Nanobody side chains at a loop-and-helix site on a Sphingomonas lysozyme

A tryptophan in a loop is the most distinctive residue of this site, a broad aromatic surface with an isoleucine, an asparagine and a leucine from nearby helices for company. The target is a lysozyme from Sphingomonas, and the sequence used may be only one domain of it. Lysozymes cut the peptidoglycan of bacterial cell walls. The binder is a nanobody, and both chains are numbered sequentially from their first residue. The structures and outcomes below are all computed: a structure prediction model's view of the interface, not an assay, decided each one.

Target sequence: MGGLTQWEGKKNVGYLDIVGIPTACVGDTNNVVVGKFYSDAECRARLEQQAIVHVSEVKRCTPSIGGGQLVAAGLLAYNIGGAAYCKSTVDRMFDAGKIRAGCDAFRMWNKAGGKVVRGLVNRREFERTLCLQGIPASTGR
Starting binder sequence: QVQLQESGGGLVQPGGSLRLSCAASGSISGLEGMGWYRQPPGKQREWVATINAFGRIHYADSVKGRFAISRDNAKNTVYLQMNDLKPEDTAVYYCNALEFGRHSWGQGTQVTVSS

Folding the sequences together gives this model.
Amino acid sequence: MGGLTQWEGKKNVGYLDIVGIPTACVGDTNNVVVGKFYSDAECRARLEQQAIVHVSEVKRCTPSIGGGQLVAAGLLAYNIGGAAYCKSTVDRMFDAGKIRAGCDAFRMWNKAGGKVVRGLVNRREFERTLCLQGIPASTGR
Amino acid sequence: QVQLQESGGGLVQPGGSLRLSCAASGSISGLEGMGWYRQPPGKQREWVATINAFGRIHYADSVKGRFAISRDNAKNTVYLQMNDLKPEDTAVYYCNALEFGRHSWGQGTQVTVSS
């Protein structure tokens, strides 16, 4: 199964965007070399670096999670704010031990200006996919 | 894609200030975020500041405390207030619109800090 390697918006080879900016992975422009292959592991590491900014705040609100859930929650908190994360349905479901429901609740954060935003829908699905890694499909633990 | 047009660049003395504007061709309220990058002479484009759909703002360390990004959704415009400018801030400044996995860019505006 090709699974997550075909995720929309991810580019594993550094390229020049329409204005000539070296870009790779999930829109990452930091230290990108055109033509260089960036493995899925490296693209994940670049996203995990974004998540680190809020990991301690996520752990305070949601001490029971680790692994993919912690990375995904960190990315969410980076995007929406730690205070918003700590008041979210995501945090409440995780605190109740409902890991799959918590991961599914990422989808609730898909609006700006009162309207659903395509970019946010795509970002939430990527984060939800990270959140669900390592969870059997039928149990949600 | 949204089209972006920067303005407000120019020549300024060290310690001076400039305010850059970035007008978008359409609504910016539906964008994941907007920001500023710069390309110093002979160097790669580097990130300066971002403001996202949730109002989260981040700055590069080299500009923290001196630059301020803001946005006006009603005018579809993002601003960069640059204070205490230094020769190393000399660059072409580019406005950026961020959608998940994609960037849109303006044409750039030159900022030159020189005595």

The tryptophan is the target's Trp109. In the starting model, the binder's Phe54, in CDR2, lay against it and against the target's Asn79, Ile80 and Leu120. Nearby in CDR2, the binder's Arg56 hydrogen-bonded to the target's His54 and rested on Ile80 and Gly81, Asn52 hydrogen-bonded to the backbone of Asn79, and His58 sat against Tyr78. In CDR3, the binder's Phe100 met a second group of target residues: Trp7, Val26, Asn122, Arg123 and Phe126. In CDR1, the binder's Glu32 formed a salt bridge with the target's Arg123. Framework residues Tyr37, Arg45 and Trp105 added contacts with the target's Thr29, Val19 and Ile21. Each variant below was compared with the working design, meaning the best binder up to that point.

The first variant combined glutamate 32 to proline in CDR1 with arginine 56 to leucine in CDR2. Its engagement with the target was predicted to fade, and the working design stayed as it was. Glu32 had supplied the salt bridge to the target's Arg123, and Arg56 the hydrogen bond to His54. The model gave no trustworthy placement for the variant, so its new contacts can't be read. A likely reason is that neither proline nor leucine carries a charge or a polar side chain to replace those interactions, but the two effects can't be separated.

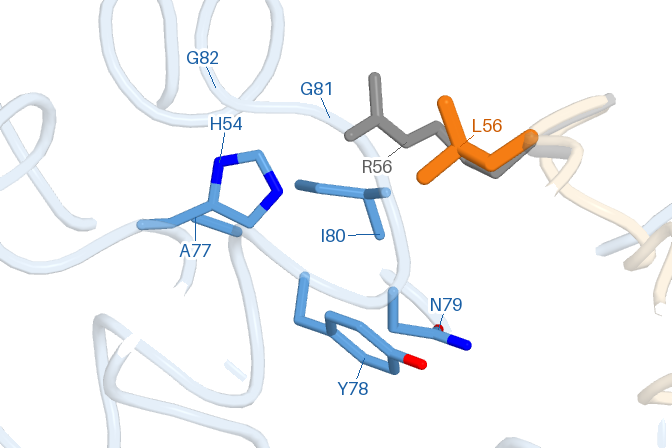
Arginine 56 to leucine, with the variant laid onto the earlier design's pose; the old side chain is gray, the new one orange, and target residues including His54, Tyr78, Ile80 and Gly81 are blue. Dashes in these pictures mark polar contacts in a single prediction; the description keeps to bonds found in a majority of the models.

The next variant carried four replacements: glutamate 32 to isoleucine, phenylalanine 54 to leucine, arginine 56 to tyrosine and phenylalanine 100 to tyrosine. With them, the binder was modelled as gripping the target worse, and none was kept. Together they touched the Arg123 salt bridge, the Trp109 contact, the His54 hydrogen bond and the CDR3 contacts around the target's Trp7 and Phe126. The predicted pose was too uncertain to show what replaced them. Losing the negative charge at 32 and the aromatic ring at 54 may both have hurt, though nothing here isolates either.

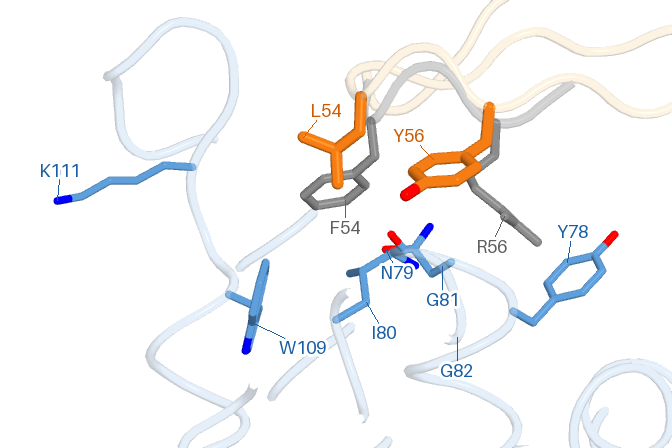
Arginine 56 to tyrosine and phenylalanine 54 to leucine, with the variant laid onto the earlier design's pose, near the target's Tyr78, Asn79, Ile80 and Trp109.

Then came a single replacement in CDR3, phenylalanine 100 to asparagine. Putting it into the binder was predicted to raise affinity for the target, and it was carried forward. The phenylalanine had lain against the target's Trp7, Val26, Asn122, Arg123 and Phe126, while the asparagine only grazed Val117 and Arg118. Contacts appeared elsewhere: the binder's Trp47 now rested on the target's Gly2 and Gly3, and Thr50 on Gly3. One inference is that a smaller, polar residue at 100 allowed a placement in which these other residues could reach the target.

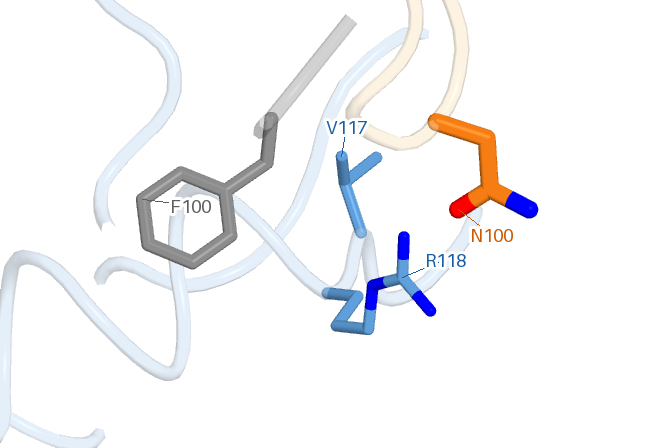
Phenylalanine 100 to asparagine, with the old binder laid onto the new pose, beside the target's Val117 and Arg118.

The following variant paired serine 29 to threonine in CDR1 with asparagine 100 to leucine in CDR3. Contact with the target was expected to weaken greatly, and the working design was unchanged. Both original residues had made only light contact, Ser29 with the target's Gly113 and Asn100 with Val117 and Arg118. Those slight touches don't account for so large a predicted loss, and the variant's own pose was unreliable. Leucine's lack of polarity at 100 may be part of it, but the threonine was present too.

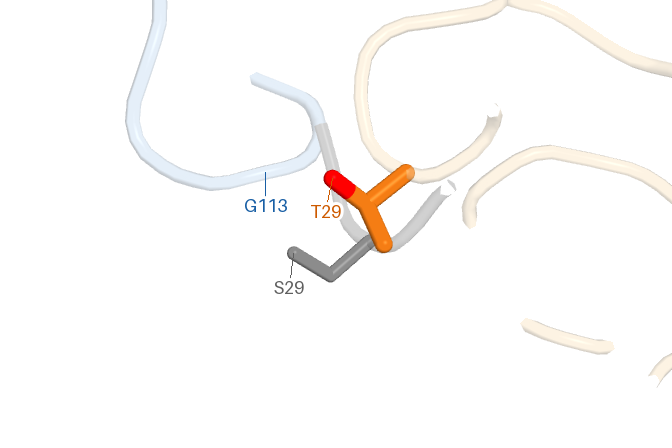
Serine 29 to threonine, beside the target's Gly113.

Two CDR2 replacements came next, threonine 50 to serine and phenylalanine 54 to histidine. With both in place, the binder appeared to underperform the working design by a wide margin in the predictions, so neither was adopted. Thr50 had rested on the target's Gly3 and Leu4, and Phe54 on Asn79, Ile80, Trp109 and Leu120. No dependable contacts could be read afterward. Histidine is aromatic but more polar than phenylalanine, which may suit this largely nonpolar patch less well; the serine's share is unknown.

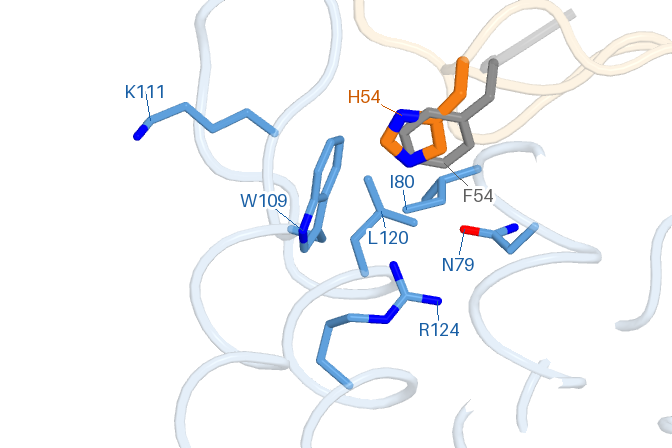
Phenylalanine 54 to histidine, near the target's Asn79, Ile80, Trp109, Leu120 and Arg124.

A variant with one replacement, phenylalanine 54 to isoleucine, tested that CDR2 position alone. The call was that binding would be far down, as predicted, and phenylalanine stayed. The residue had covered the target's Asn79, Ile80, Trp109 and Leu120, and the model couldn't place the isoleucine version with confidence. Isoleucine is nonpolar too, so the likely loss is the flat aromatic ring that had faced Trp109 and its neighbors.

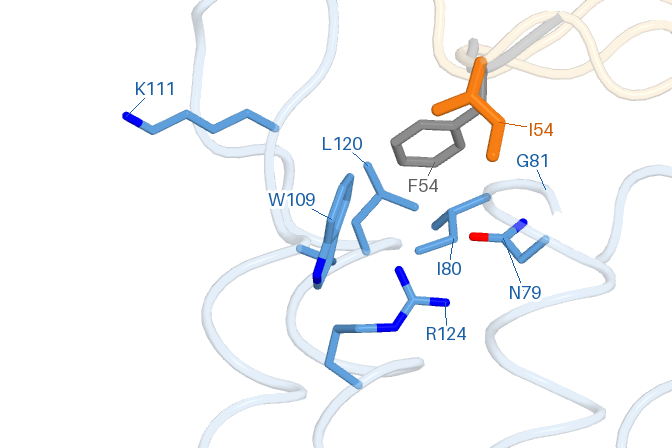
Phenylalanine 54 to isoleucine, with the variant laid onto the earlier design's pose, near the target's Asn79, Ile80, Trp109 and Leu120.

Four replacements followed together: glycine 30 to leucine and glycine 33 to tryptophan in CDR1, threonine 50 to glutamine in CDR2, and leucine 98 to methionine in CDR3. The variant's engagement with the target was predicted to fade severely, and all four were dropped. Gly30 had grazed the target's Ala112 and Gly113, Gly33 had grazed Leu4, Thr50 had rested on Gly3 and Leu4, and Leu98 on Leu4. The new arrangement couldn't be resolved. Added bulk, above all tryptophan in place of a glycine, may have crowded the interface, but the group can't be divided.

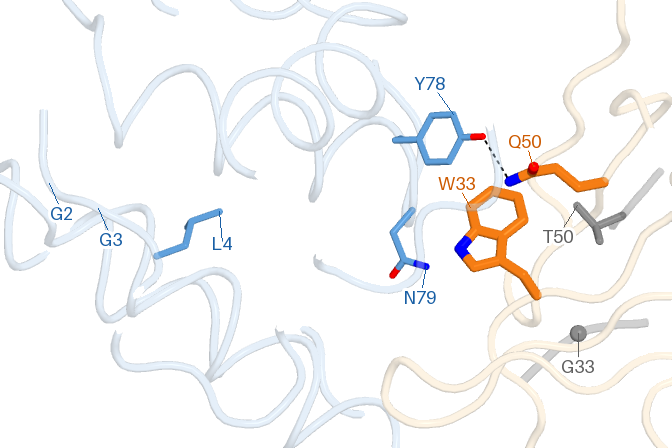
Threonine 50 to glutamine and glycine 33 to tryptophan, near the target's Gly2, Gly3, Leu4, Tyr78 and Asn79.

The next variant joined histidine 58 to arginine in CDR2 with glycine 101 to glutamate in CDR3. With these two, the binder was modelled as gripping the target better, and both were carried forward. His58 had rested on the target's Tyr78; Arg58 did the same and added a hydrogen bond to it. Gly101 had offered only a backbone hydrogen bond to the target's Gln6, whereas Glu101 formed a salt bridge with Arg118, hydrogen-bonded to Asn122 and lay against Gly119. Opposite charges meeting at Arg118 probably helped, though the pair was tested only as a pair.

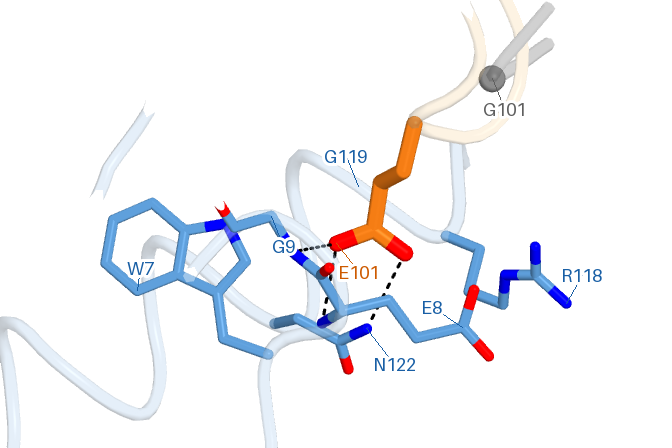
Glycine 101 to glutamate, near the target's Trp7, Arg118, Gly119 and Asn122.

Glycine 30 to valine, in CDR1, was then tried by itself. Putting it into the binder was predicted to lower affinity for the target sharply, so the glycine remained. Gly30 had only brushed the target's Ala112, Gly113 and Val117. Valine made fuller contact with Ala112, Lys115 and Val117, but the whole predicted pose moved. Extra local contact would suggest the opposite result, so the contacts don't explain the size of this loss.

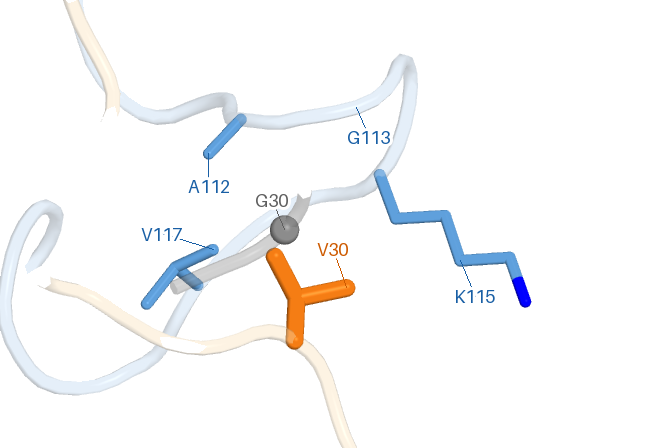
Glycine 30 to valine, near the target's Ala112, Gly113, Lys115 and Val117.

The same glycine 30 to valine returned with arginine 56 to isoleucine. Contact with the target was expected to weaken, and the working design kept both original residues. Val30 again met the target's Ala112, Lys115 and Val117, and Ile56 still rested on Ile80 and Gly81. But Arg56's hydrogen bond to His54 was gone, as were a backbone hydrogen bond between the binder's Ser29 and the target's Gly113 and the contact between the binder's Arg45 and Val19. Arg58 now hydrogen-bonded to the backbone of Tyr78 rather than to its side chain. Two nonpolar replacements may not have made up for the polar contacts lost.

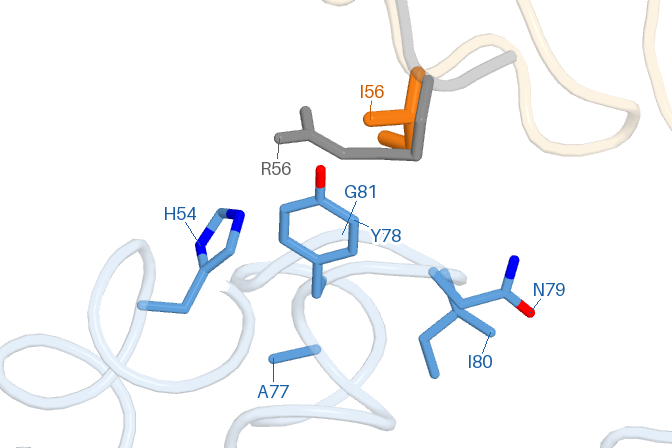
Arginine 56 to isoleucine, near the target's His54, Tyr78, Asn79, Ile80 and Gly81.

Another CDR2 pair was phenylalanine 54 to tyrosine and arginine 56 to aspartate. With these in place, the binder appeared to underperform the working design by a large predicted margin, and neither was kept. Phe54 had covered the target's Trp109 patch, and Arg56 had hydrogen-bonded to His54 while resting on Ile80 and Gly81. The variant's contacts couldn't be trusted. Swapping arginine's positive charge for a negative one may have been costly, and tyrosine adds polarity at 54, but the two weren't separated.

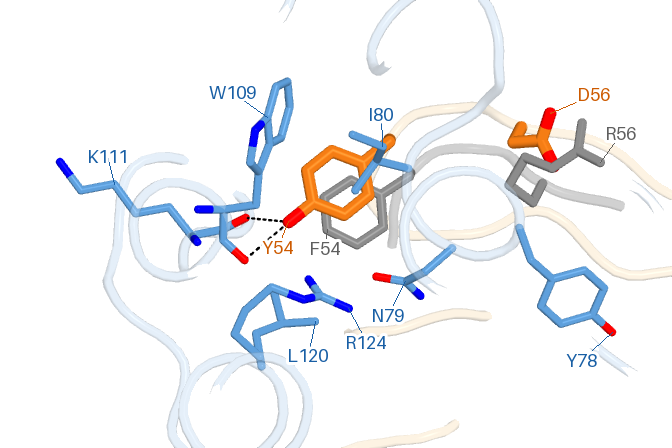
Phenylalanine 54 to tyrosine and arginine 56 to aspartate, near the target's Tyr78, Asn79, Ile80, Trp109 and Leu120.

Four replacements came next: glutamate 32 to aspartate, phenylalanine 54 to glycine, arginine 58 to tyrosine and asparagine 100 to leucine. The call was that binding would be far down, by prediction, and the working design held. By this point Glu32 rested on the target's Val117 and Gly119, Arg58 gripped Tyr78, and Asn100 made a backbone hydrogen bond to Arg118. The model lost any clear view of the interface. Removing the whole side chain at 54 may have mattered, since glycine has nothing to set against Trp109, but the blame is shared among four changes.

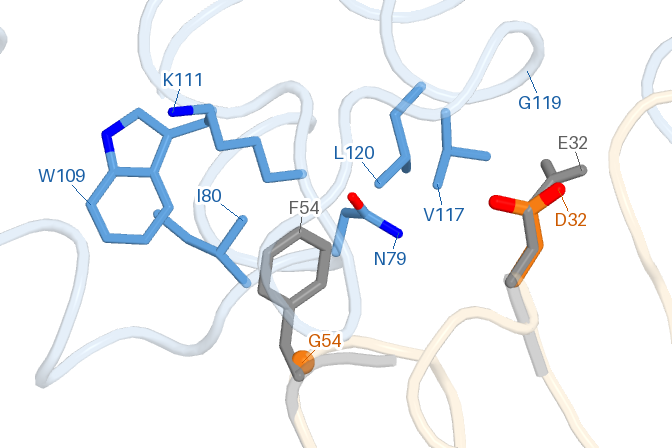
Phenylalanine 54 to glycine and glutamate 32 to aspartate, with the variant laid onto the earlier design's pose, near the target's Ile80, Trp109, Val117, Gly119 and Leu120.

The next variant held glycine 30 to valine, methionine 34 to valine, arginine 56 to isoleucine and histidine 103 to tyrosine. Its engagement with the target was predicted to intensify, and all four were carried forward. Val30 rested on the target's Lys115, Val34 grazed Leu4, and Ile56 kept its contact with Ile80 and Gly81 without the bond to His54. In CDR3, His103 had made no steady contact; Tyr103 hydrogen-bonded to the backbone of Leu4 and lay against Gln6. The binder's Ala53 also came to rest on Ala112. Valine 30 and isoleucine 56 had been predicted to weaken this same working design, so the gain appears to depend on adding Val34 and Tyr103, separately or together. Tyrosine's ability to both pack and hydrogen-bond is a plausible part of it.

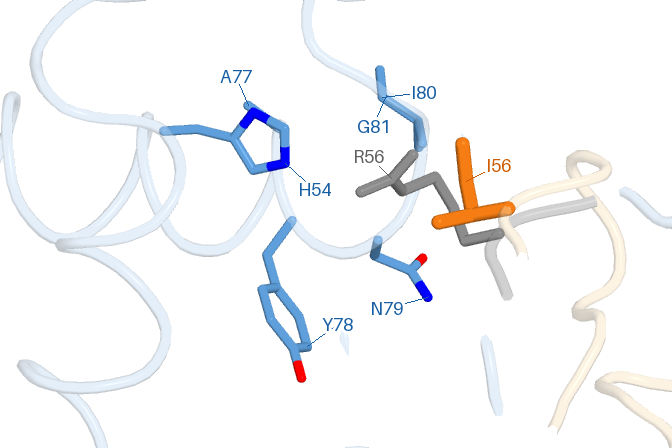
Arginine 56 to isoleucine, near the target's His54, Tyr78, Asn79, Ile80 and Gly81.

Isoleucine 56 to tryptophan in CDR2 and tyrosine 103 to leucine in CDR3 were then tried together. With them, the binder was modelled as gripping the target far worse, and neither was adopted. Ile56 had rested on the target's Ile80 and Gly81, and Tyr103 had held the backbone of Leu4 and touched Gln6. No reliable pose emerged. Leucine's side chain can't hydrogen-bond as tyrosine's can, which may explain some of the loss; the much larger tryptophan may explain the rest.

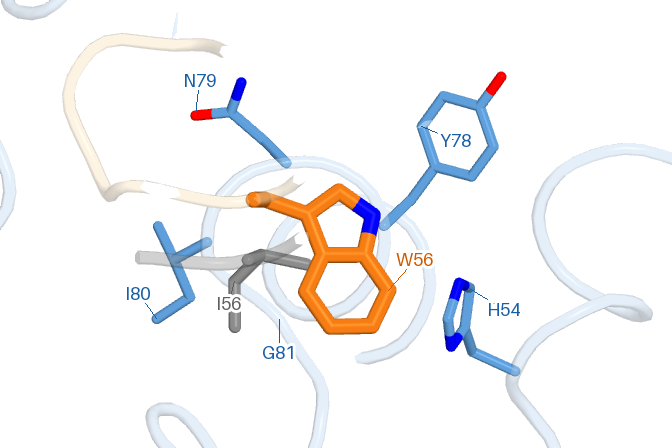
Isoleucine 56 to tryptophan, near the target's His54, Tyr78, Asn79, Ile80 and Gly81.

Alanine 53 to threonine, in CDR2, was a single small replacement. Putting it into the binder was predicted to leave affinity about where it was, and the working design kept its alanine. Both residues rested on the target's Ala112. Elsewhere, the binder's Glu101 gained contact with Arg118 while Leu98 lost its contact with Gln6. Threonine is only a little larger than alanine, which fits so small an effect.

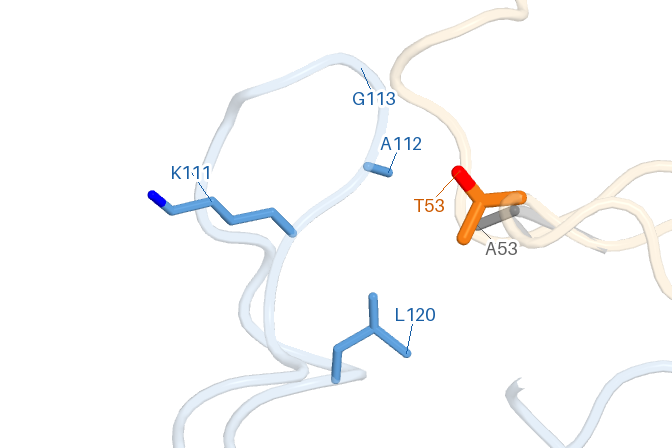
Alanine 53 to threonine, near the target's Lys111, Ala112, Gly113 and Leu120.

Two CDR1 replacements followed, serine 29 to glutamate and leucine 31 to isoleucine. Contact with the target was expected to weaken, and both were set aside. Ser29 had shared a backbone-to-backbone hydrogen bond with the target's Gly113, and Leu31 had grazed Ala112; the new residues made no steady contact. The pose also moved, and the binder's Trp47 and Thr50 lost their contacts with the target's Gly2 and Gly3. Placing a charge at 29 may have disturbed this edge, but the pair leaves that open.

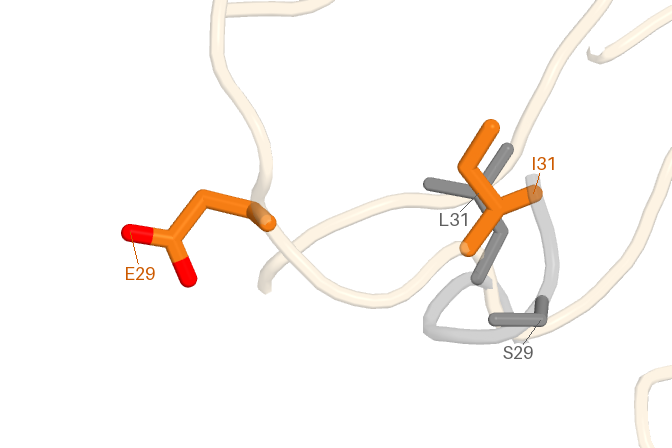
Serine 29 to glutamate and leucine 31 to isoleucine, with the old binder laid onto the new pose and no target residue close enough to be drawn.

Phenylalanine 54 to glycine was next tested without companions. With it in place, the binder appeared to underperform the working design by a large predicted margin, so phenylalanine stayed. It had covered the target's Asn79, Ile80, Trp109 and Leu120, and the glycine variant's pose was too uncertain to interpret. Here the replacement stood alone, and the likely reason is simple: glycine has no side chain to cover that patch.

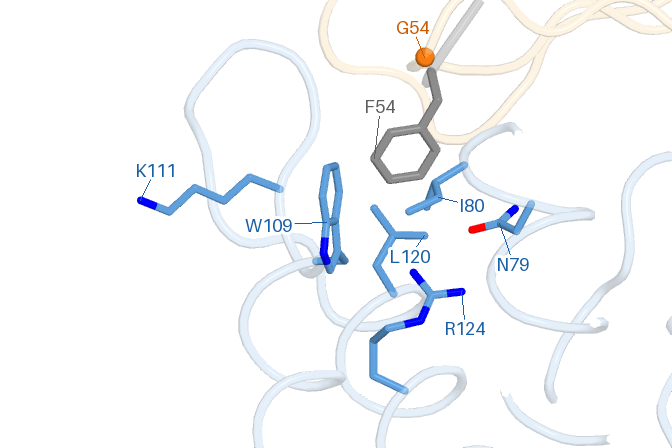
Phenylalanine 54 to glycine, with the variant laid onto the earlier design's pose, near the target's Asn79, Ile80, Trp109 and Leu120.

Phenylalanine 54 to valine was also tested alone. The call was that binding would be far down, again as a prediction, and the working design was retained. The same four target residues had been in contact with the phenylalanine, and no dependable contacts could be read for the valine. Valine keeps the nonpolar character but is smaller and has no ring, which probably leaves Trp109 and its neighbors poorly covered.

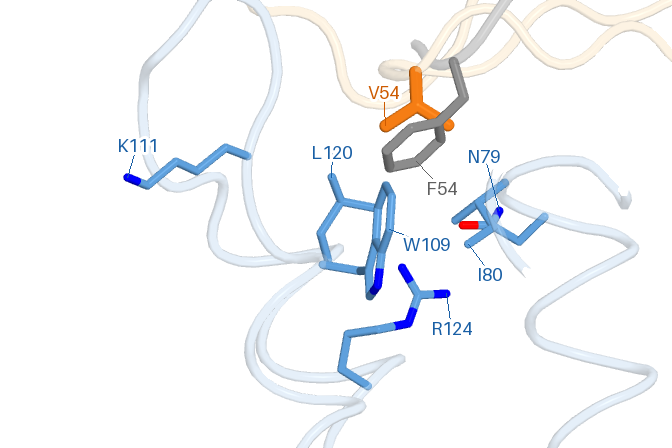
Phenylalanine 54 to valine, near the target's Asn79, Ile80, Trp109, Leu120 and Arg124.

The best design overall was therefore the one carrying valine 30, valine 34, isoleucine 56, arginine 58, asparagine 100, glutamate 101 and tyrosine 103. It was predicted to bind far better than the starting binder, and the model was moderately confident in its interface.

Best design sequence: QVQLQESGGGLVQPGGSLRLSCAASGSISVLEGVGWYRQPPGKQREWVATINAFGIIRYADSVKGRFAISRDNAKNTVYLQMNDLKPEDTAVYYCNALENERYSWGQGTQVTVSS

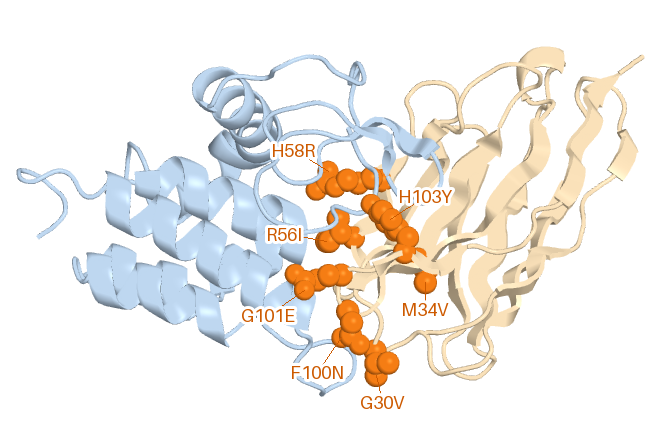
The whole complex, with the target in pale blue, the binder in pale orange, and the side chains that differ from the start shown as orange spheres.

What this target wants, as far as the predictions go, is first a phenylalanine at binder position 54, set against Asn79, Ile80, Trp109 and Leu120. Isoleucine, valine and glycine were each predicted to be far worse there on their own, and leucine, histidine and tyrosine appeared only in weaker combinations. The predictions favor a side chain that is large, aromatic and nonpolar all at once.

In CDR3, they favor asparagine over phenylalanine at 100; tyrosine and leucine fared poorly there, but only alongside other changes. Glutamate at 101 suits the positive charge of the target's Arg118, and arginine at 58 suits Tyr78, though these two arrived together. Tyrosine at 103 reaches Leu4 and Gln6, and it looks valuable with valine at 34, without proof of which matters more.

Other positions depend on their surroundings. Valine at 30 looked harmful alone and acceptable only in the larger set. Isoleucine at 56 worked in that same set, while leucine, tyrosine, aspartate and tryptophan all appeared in losing combinations. Position 53 tolerates alanine or threonine against Ala112. Glu32, Ser29, Thr50 and Leu98 are best left alone for now, since every variant that changed them was predicted to be weaker, though always in company. The things to avoid are shrinking or polarizing position 54, placing a nonpolar leucine at 100, and judging a CDR1 change by its local contacts alone.